# Designing a nanobody against a UPF0033 domain

The target is a UPF0033 domain-containing protein from Alphaproteobacteria, and the sequence shown may be one domain of it: MTARHRHFLDATGLVCPLPVLRARKVLQHMPEGAMLCITVTDDKAPRDFEDFCRDGGHKLESVTPVMDGIEIVILCGPKPPEEKEIAR

The starting binder is a nanobody (VHH) of 122 residues: QVQLVESGGGSVQAGGSLRLSCAASGSISKVIMDGWYRQAPGKQRELVAAILWNGNTNYADFVKGRFTISRDNAKNTVYLQMNSLKPEDTAVYYCKALVRLASRGGRAATYWGQGTQVTVSS

A model of the two together, with the target as the first chain:
Amino acid sequence: MTARHRHFLDATGLVCPLPVLRARKVLQHMPEGAMLCITVTDDKAPRDFEDFCRDGGHKLESVTPVMDGIEIVILCGPKPPEEKEIAR
Amino acid sequence: QVQLVESGGGSVQAGGSLRLSCAASGSISKVIMDGWYRQAPGKQRELVAAILWNGNTNYADFVKGRFTISRDNAKNTVYLQMNSLKPEDTAVYYCKALVRLASRGGRAATYWGQGTQVTVSS
Repeated sequence: MTARHRHFLDATGLVCPLPVLRARKVLQHMPEGAMLCITVTDDKAPRDFEDFCRDGGHKLESVTPVMDGIEIVILCGPKPPEEKEIAR
Repeated sequence: QVQLVESGGGSVQAGGSLRLSCAASGSISKVIMDGWYRQAPGKQRELVAAILWNGNTNYADFVKGRFTISRDNAKNTVYLQMNSLKPEDTAVYYCKALVRLASRGGRAATYWGQGTQVTVSS
């Protein structure tokens, strides 16, 4: 079975809202089910990503300490709710 | 501006226990992450355990439940309880902290301790 393909984003040194904005751009080009591994150093980023994932239909898989900061792993979900509001 | 002070290292027989402490002092707004790393002679420094401000942890596979990381937020101190020690755990153990500095708009910065020797004899 297909292993989840991991994409990586280095957002160390960035402060809110930049880590989420960068991640949103990357996720737009990712297939559903792929994983994005983001490294951050801003302690507000995990909460920002919780809100982002909830609003955008992504799944926050983990928030763990790593060598160079905090690793946030997101499972790419379906299109954001805003796209669902667009009339056909 | 921030200083990390390690303590608790020493010599112990295999099967024994040690508790490492690392106290952070200085102009600190928040300790974001603490970690313990180790380096044996001729080897690269490797993660042992790390903990975030929210309690989330990460342990190296070789720990296999023998070590527990914890922290006292009031004292800005991180601990590593090491049980069932083996000779291969012999190394210099380093504390690392990712810290938000107390200055306005403070940025995060990484600090390392000086290291404390842990020696486990057969």

The site has two parts. In one, the target's strand residues Val63, Thr64 and Pro65 lead into a loop from Val66 to Gly69, followed by Ile70 on the next strand. In the other, a loop carrying Thr41, Asp42 and Asp43 lies just before Pro46 in a helix. The nanobody meets the first part mainly with CDR2, Met33, Tyr37 and Lys96, and the second with Lys30, Ile32, Trp53, Leu98 and Arg100. Residues are numbered sequentially along each chain, without an antibody numbering scheme.

All structures and binding outcomes here come from computation, and none has been measured. Each variant is made from the best design so far and compared with it.

## CDR2 and CDR3 along the target's strand and loop

If Lys96Arg is introduced in CDR3, binding is predicted to weaken. Lys96 donates a hydrogen bond to the backbone of the target's Met67. Arginine keeps the charge but ends in a broad, flat group that may not suit the same spot. The variant has no reliable pose, so its contacts are unknown.

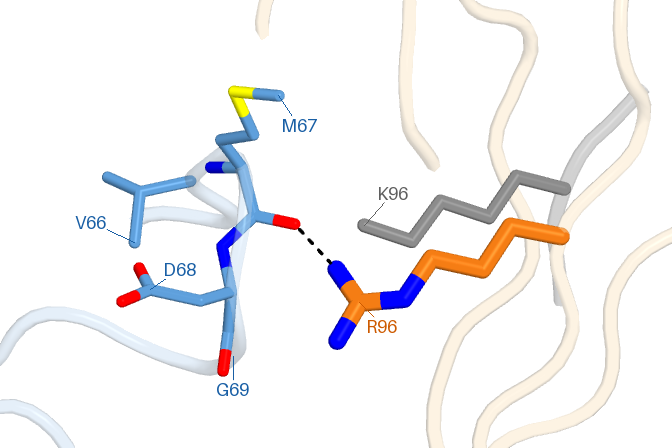
Lys96Arg beside target residues Val66 to Gly69, with the old side chain gray, the new one orange and the target's residues blue. Each close-up shows one of several predicted models, with close polar atoms joined by dashes; the description keeps to bonds found in a majority of the models.

The predicted change in binding for Leu52Lys, in CDR2, is a large decrease. Leu52 rests against the target's Val63, Thr64, Pro65 and Ile70, a mostly nonpolar patch. Lysine would bring a charge there with little to replace its surrounding water, which may be why no convincing complex emerges.

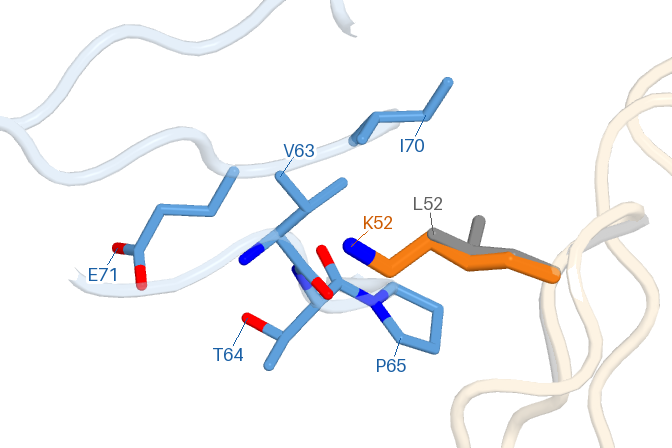
Leu52Lys, laid onto the earlier design's pose, with the target's Val63, Thr64, Pro65, Ile70 and Glu71.

In silico, Leu52Val should lower affinity for the target, and it leaves the pose uncertain. Valine is nonpolar like leucine, but it is shorter and branches closer to the backbone. The patch therefore seems to need reach and shape as well as hydrophobicity.

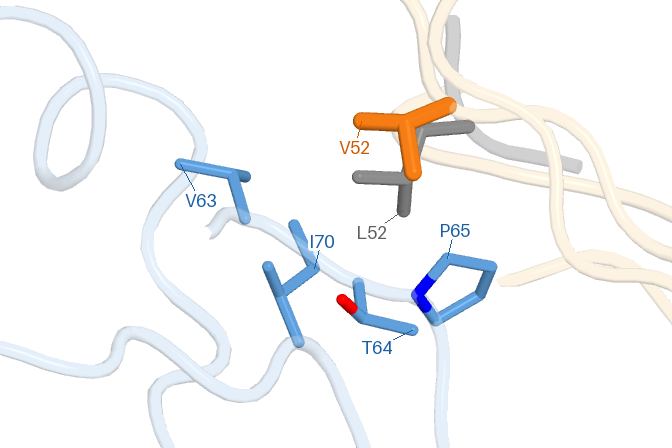
Leu52Val with the target's Val63, Thr64, Pro65 and Ile70.

With Ile51Trp, also in CDR2, the predicted verdict is impaired binding. Ile51 only grazes the target's Pro65, so lost contact hardly explains the variant's lack of a settled pose. This position usually faces into the nanobody's core, where a bulky indole could distort the loop.

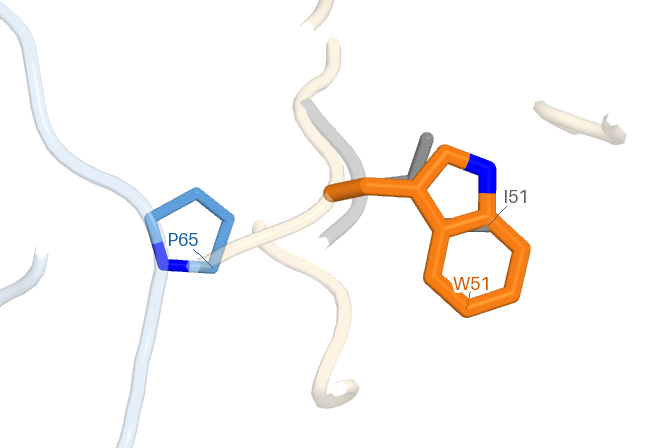
Ile51Trp, laid onto the earlier design's pose, near the target's Pro65.

For Lys96Val, the computed effect is a decrease in binding, again without a dependable pose. A valine side chain cannot donate the hydrogen bond to the target's Met67. Since arginine also fares poorly, the position appears to favor lysine's particular combination of length and a compact donor tip.

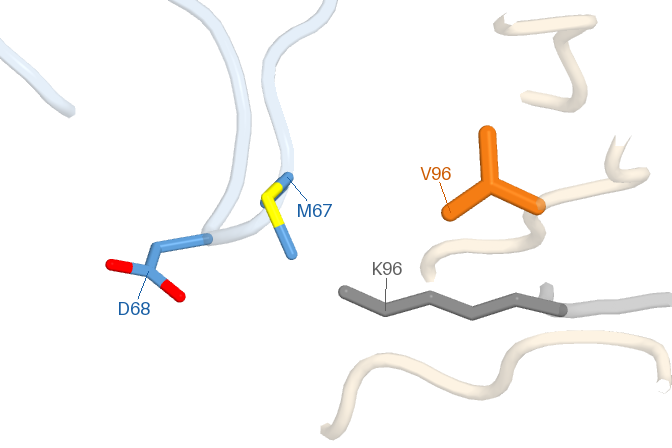
Lys96Val with the target's Met67 and Asp68.

Asn58Gln, in CDR2, is expected to lower affinity. Asn58 lies against the target's Pro65 and hydrogen-bonds to its backbone. Glutamine offers the same amide one carbon farther out, which may overshoot that partner, although the modelled complex is too uncertain to show it.

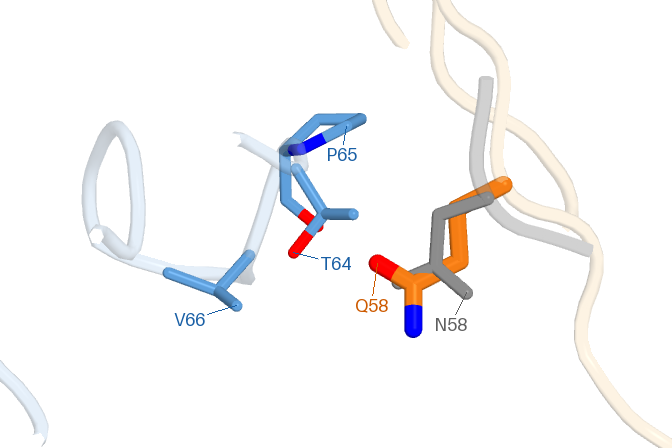
Asn58Gln with the target's Thr64, Pro65 and Val66.

## CDR1 between the two parts of the site

If Ile32Leu is introduced, modelled binding becomes weaker. Ile32 sits against the target's Asp43, whereas the leucine variant cannot be placed with confidence. The two side chains are isomers, so the difference probably lies in shape, with isoleucine's early branch fitting the space or steadying CDR1.

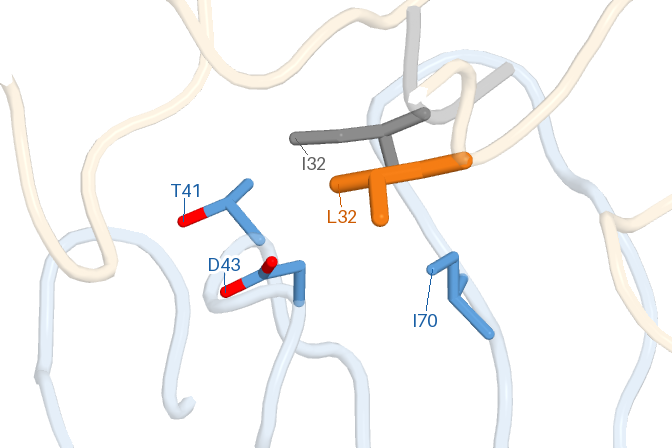
Ile32Leu with the target's Thr41, Asp43 and Ile70.

The predicted change for Met33Gln is a large increase in binding. Met33 touches the target's Pro65 and Gly69 through packing alone. Gln33 keeps the contact with Pro65 and forms a hydrogen bond to the backbone of Gly69, while the binder's Trp53 gains contact with the target's Asp43.

Loops often leave backbone groups exposed. Glutamine has nearly the reach of methionine and adds an amide that can pair with them, a likely source of the gain. This variant becomes the best design so far.

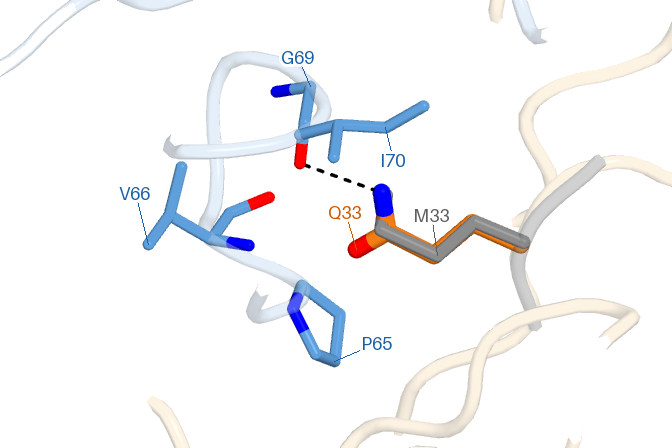
Met33Gln with the target's Pro65, Val66, Gly69 and Ile70.

## CDR2 over Pro65

In silico, Leu52Gln together with Asn58Asp should greatly lower affinity, and the pair yields no credible pose. Glutamine puts a polar group where leucine covers the target's Val63, Pro65 and Ile70. Aspartate lacks the donor group with which Asn58 can bond to the Pro65 backbone. Either could be harmful, and this variant cannot separate them.

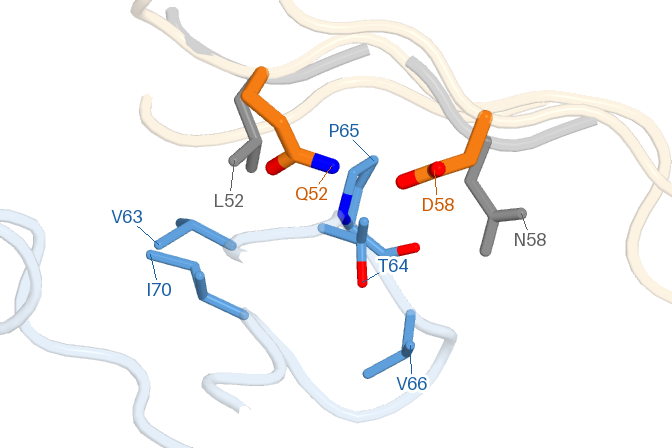
Leu52Gln and Asn58Asp, laid onto the earlier design's pose, with the target's Val63 to Val66 and Ile70.

With Leu52Pro, the predicted verdict is severe impairment, and the binding mode is unresolved. Proline is unlikely to reach across Val63, Pro65 and Ile70 on the target as leucine does. It also removes a backbone NH and constrains the chain, which may reshape CDR2.

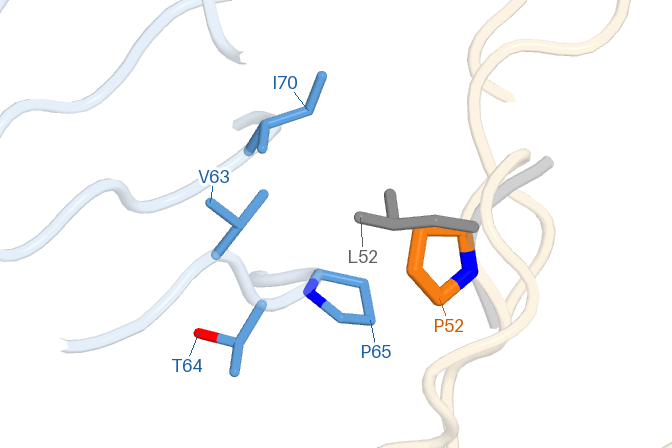
Leu52Pro, laid onto the earlier design's pose, with the target's Val63, Thr64, Pro65 and Ile70.

## Around the acidic loop and Pro46

For Ala108Pro, in CDR3, computed binding is essentially unchanged. Ala108 just brushes the target's Thr41, and the proline ring settles against it more fully. This small added contact brings no evident benefit, and the substitution is not carried forward.

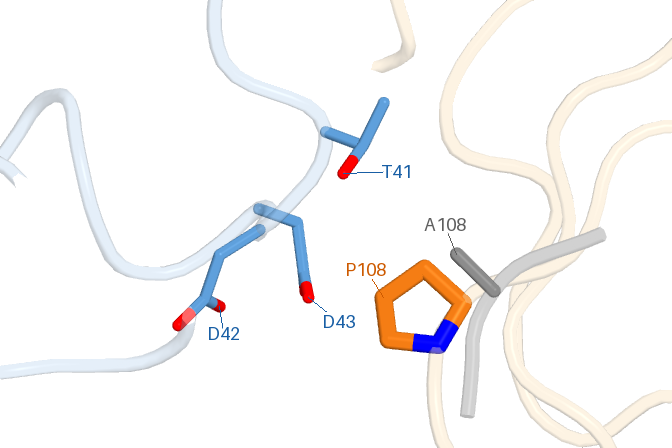
Ala108Pro with the target's Thr41, Asp42 and Asp43.

Ile32Met is expected to lower affinity sharply. The compact side chain against the target's Asp43 gives way to a longer, flexible one, and no trustworthy pose results. Like leucine, methionine lacks a branch next to the backbone, supporting the inference that isoleucine's shape matters here.

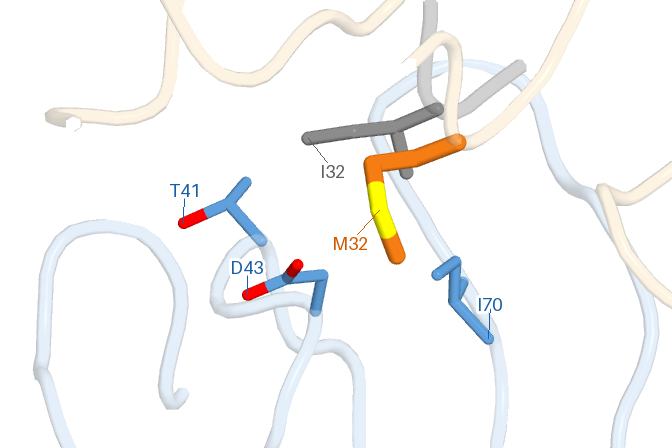
Ile32Met with the target's Thr41, Asp43 and Ile70.

If Trp53Phe is introduced in CDR2, binding is predicted to improve. Trp53 contacts the target's Asp43, Pro46 and Ile70, and Phe53 retains only Asp43 and Pro46. However, the binder's Ile32 now reaches Ile70, and Gln33 adds a hydrogen bond to the backbone of the target's Val66. The smaller ring may let CDR1 settle closer while preserving an aromatic face against Pro46. This variant becomes the best design so far.

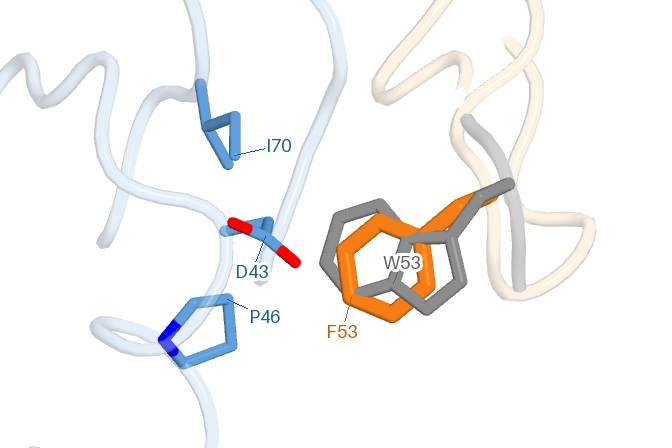
Trp53Phe with the target's Asp43, Pro46 and Ile70.

## The CDR3 loop

The predicted change for Ser103Gly combined with Thr110Ser is an increase in binding. Neither position touches the target consistently, before or after. Elsewhere, the binder's framework residue Tyr37 gains a hydrogen bond to the backbone of the target's Met67, and Ile32 loses its contact with Ile70.

The effect is presumably indirect, perhaps through the conformation of CDR3, and cannot be assigned to either substitution alone. Both are carried forward in the new best design so far.

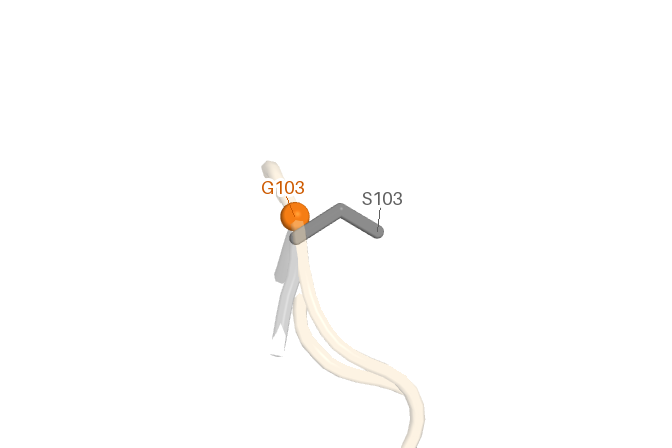
Ser103Gly, with no target residue close enough to be drawn.

## Contacts across both parts of the site

In silico, Phe53Met with Asn58Leu should reduce affinity greatly, and the complex has no well-defined pose. Methionine removes the flat ring that lies against the target's Asp43 and Pro46. Leucine might still cover Thr64 and Pro65, as Asn58 does in this design, but its side chain cannot bond to the Pro65 backbone. The share of each substitution is unknown.

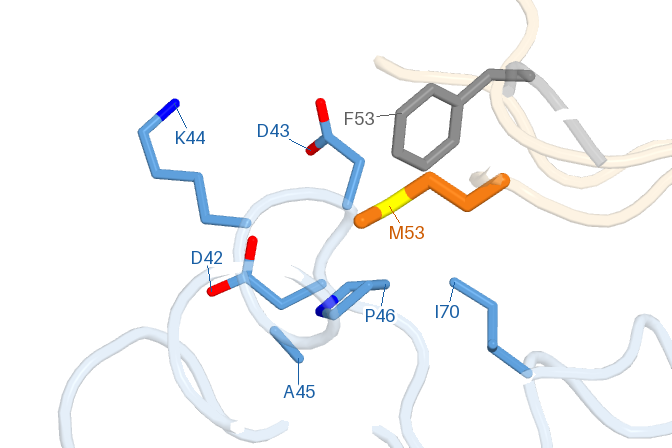
Phe53Met, laid onto the earlier design's pose, with the target's Asp42 to Pro46 and Ile70.

With Gln33Met, which restores the starting residue, the predicted verdict is a large impairment. Methionine still lies against the target's Pro65 and Gly69, but the hydrogen bonds to the Val66 and Gly69 backbone disappear, as does the one from the binder's Tyr37 to Met67. Because the packing at position 33 survives, the comparison points strongly to the amide as the valuable feature.

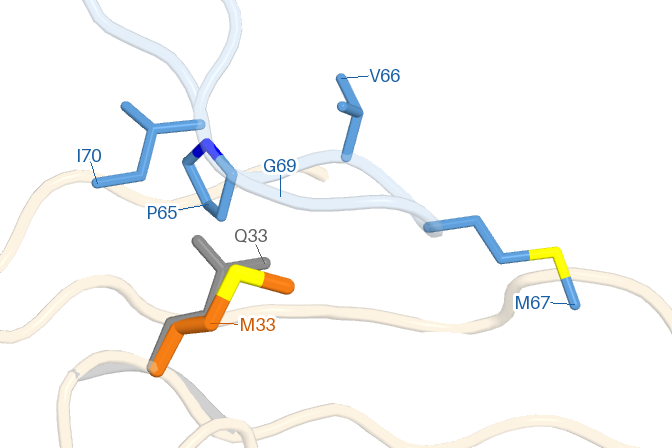
Gln33Met with the target's Pro65, Val66, Met67, Gly69 and Ile70.

For Ile51Trp combined with Leu98Val, the computed effect is a large decrease in binding, with no reliable pose. Ile51 has only slight contact with the target's Pro65, while Leu98 in CDR3 rests on Thr41, which a shorter valine may not reach. Tryptophan at 51 was already unfavorable in an earlier design, so the effect of Leu98Val itself remains uncertain.

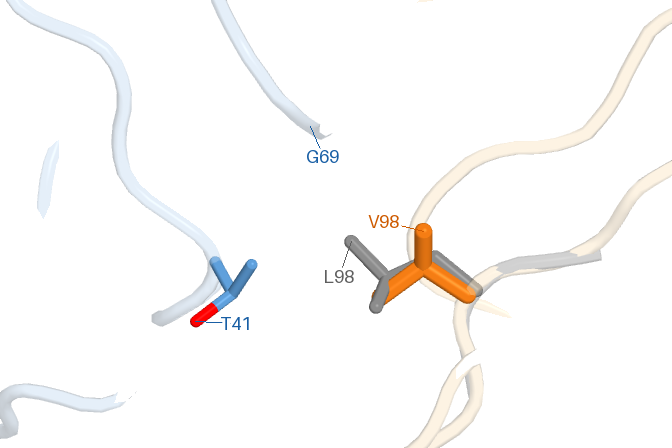
Leu98Val, laid onto the earlier design's pose, with the target's Thr41 and Gly69.

## What this target wants from a binder

The best design overall carries Met33Gln, Trp53Phe, Ser103Gly and Thr110Ser. It has a confidently modelled interface and is predicted to bind far better than the starting nanobody.

Its sequence is: QVQLVESGGGSVQAGGSLRLSCAASGSISKVIQDGWYRQAPGKQRELVAAILFNGNTNYADFVKGRFTISRDNAKNTVYLQMNSLKPEDTAVYYCKALVRLAGRGGRAASYWGQGTQVTVSS

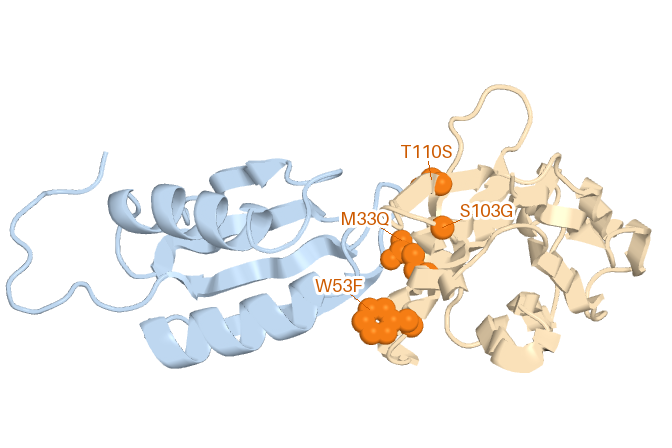
The whole final complex, with the target pale blue, the binder pale orange and the side chains that differ from the start as orange spheres.

The predictions favor a binder that hydrogen-bonds to the target's backbone from Val63 to Gly69. Glutamine at binder position 33 is the clearest case, pairing with Val66 and Gly69. Lys96 and Tyr37 bond to Met67, Asn58 to Pro65 and Asn56 to Val63. At 58 and 96, even close chemical relatives fare worse, suggesting that exact reach matters.

The nonpolar contacts favor particular shapes: leucine at 52 over the target's Pro65 and Ile70, isoleucine at 32 against Asp43, and phenylalanine rather than tryptophan at 53 against Asp43 and Pro46. Binder residues Ala50, Leu98, Ala108 and Trp112 supply further packing. Lys30 forms a salt bridge with the target's Asp43, and Arg100 with Asp42 and Asp43. These positive charges suit the acidic loop, though no variant tests them. Gly103 and Ser110 are favored as a pair, without steady contacts of their own.

The predictions argue against methionine at 33, a charged or shortened side chain or proline at 52, tryptophan at 51, and leucine or methionine at 32. Overall, they favor closely fitted nonpolar side chains alongside polar groups placed to meet the target's exposed backbone.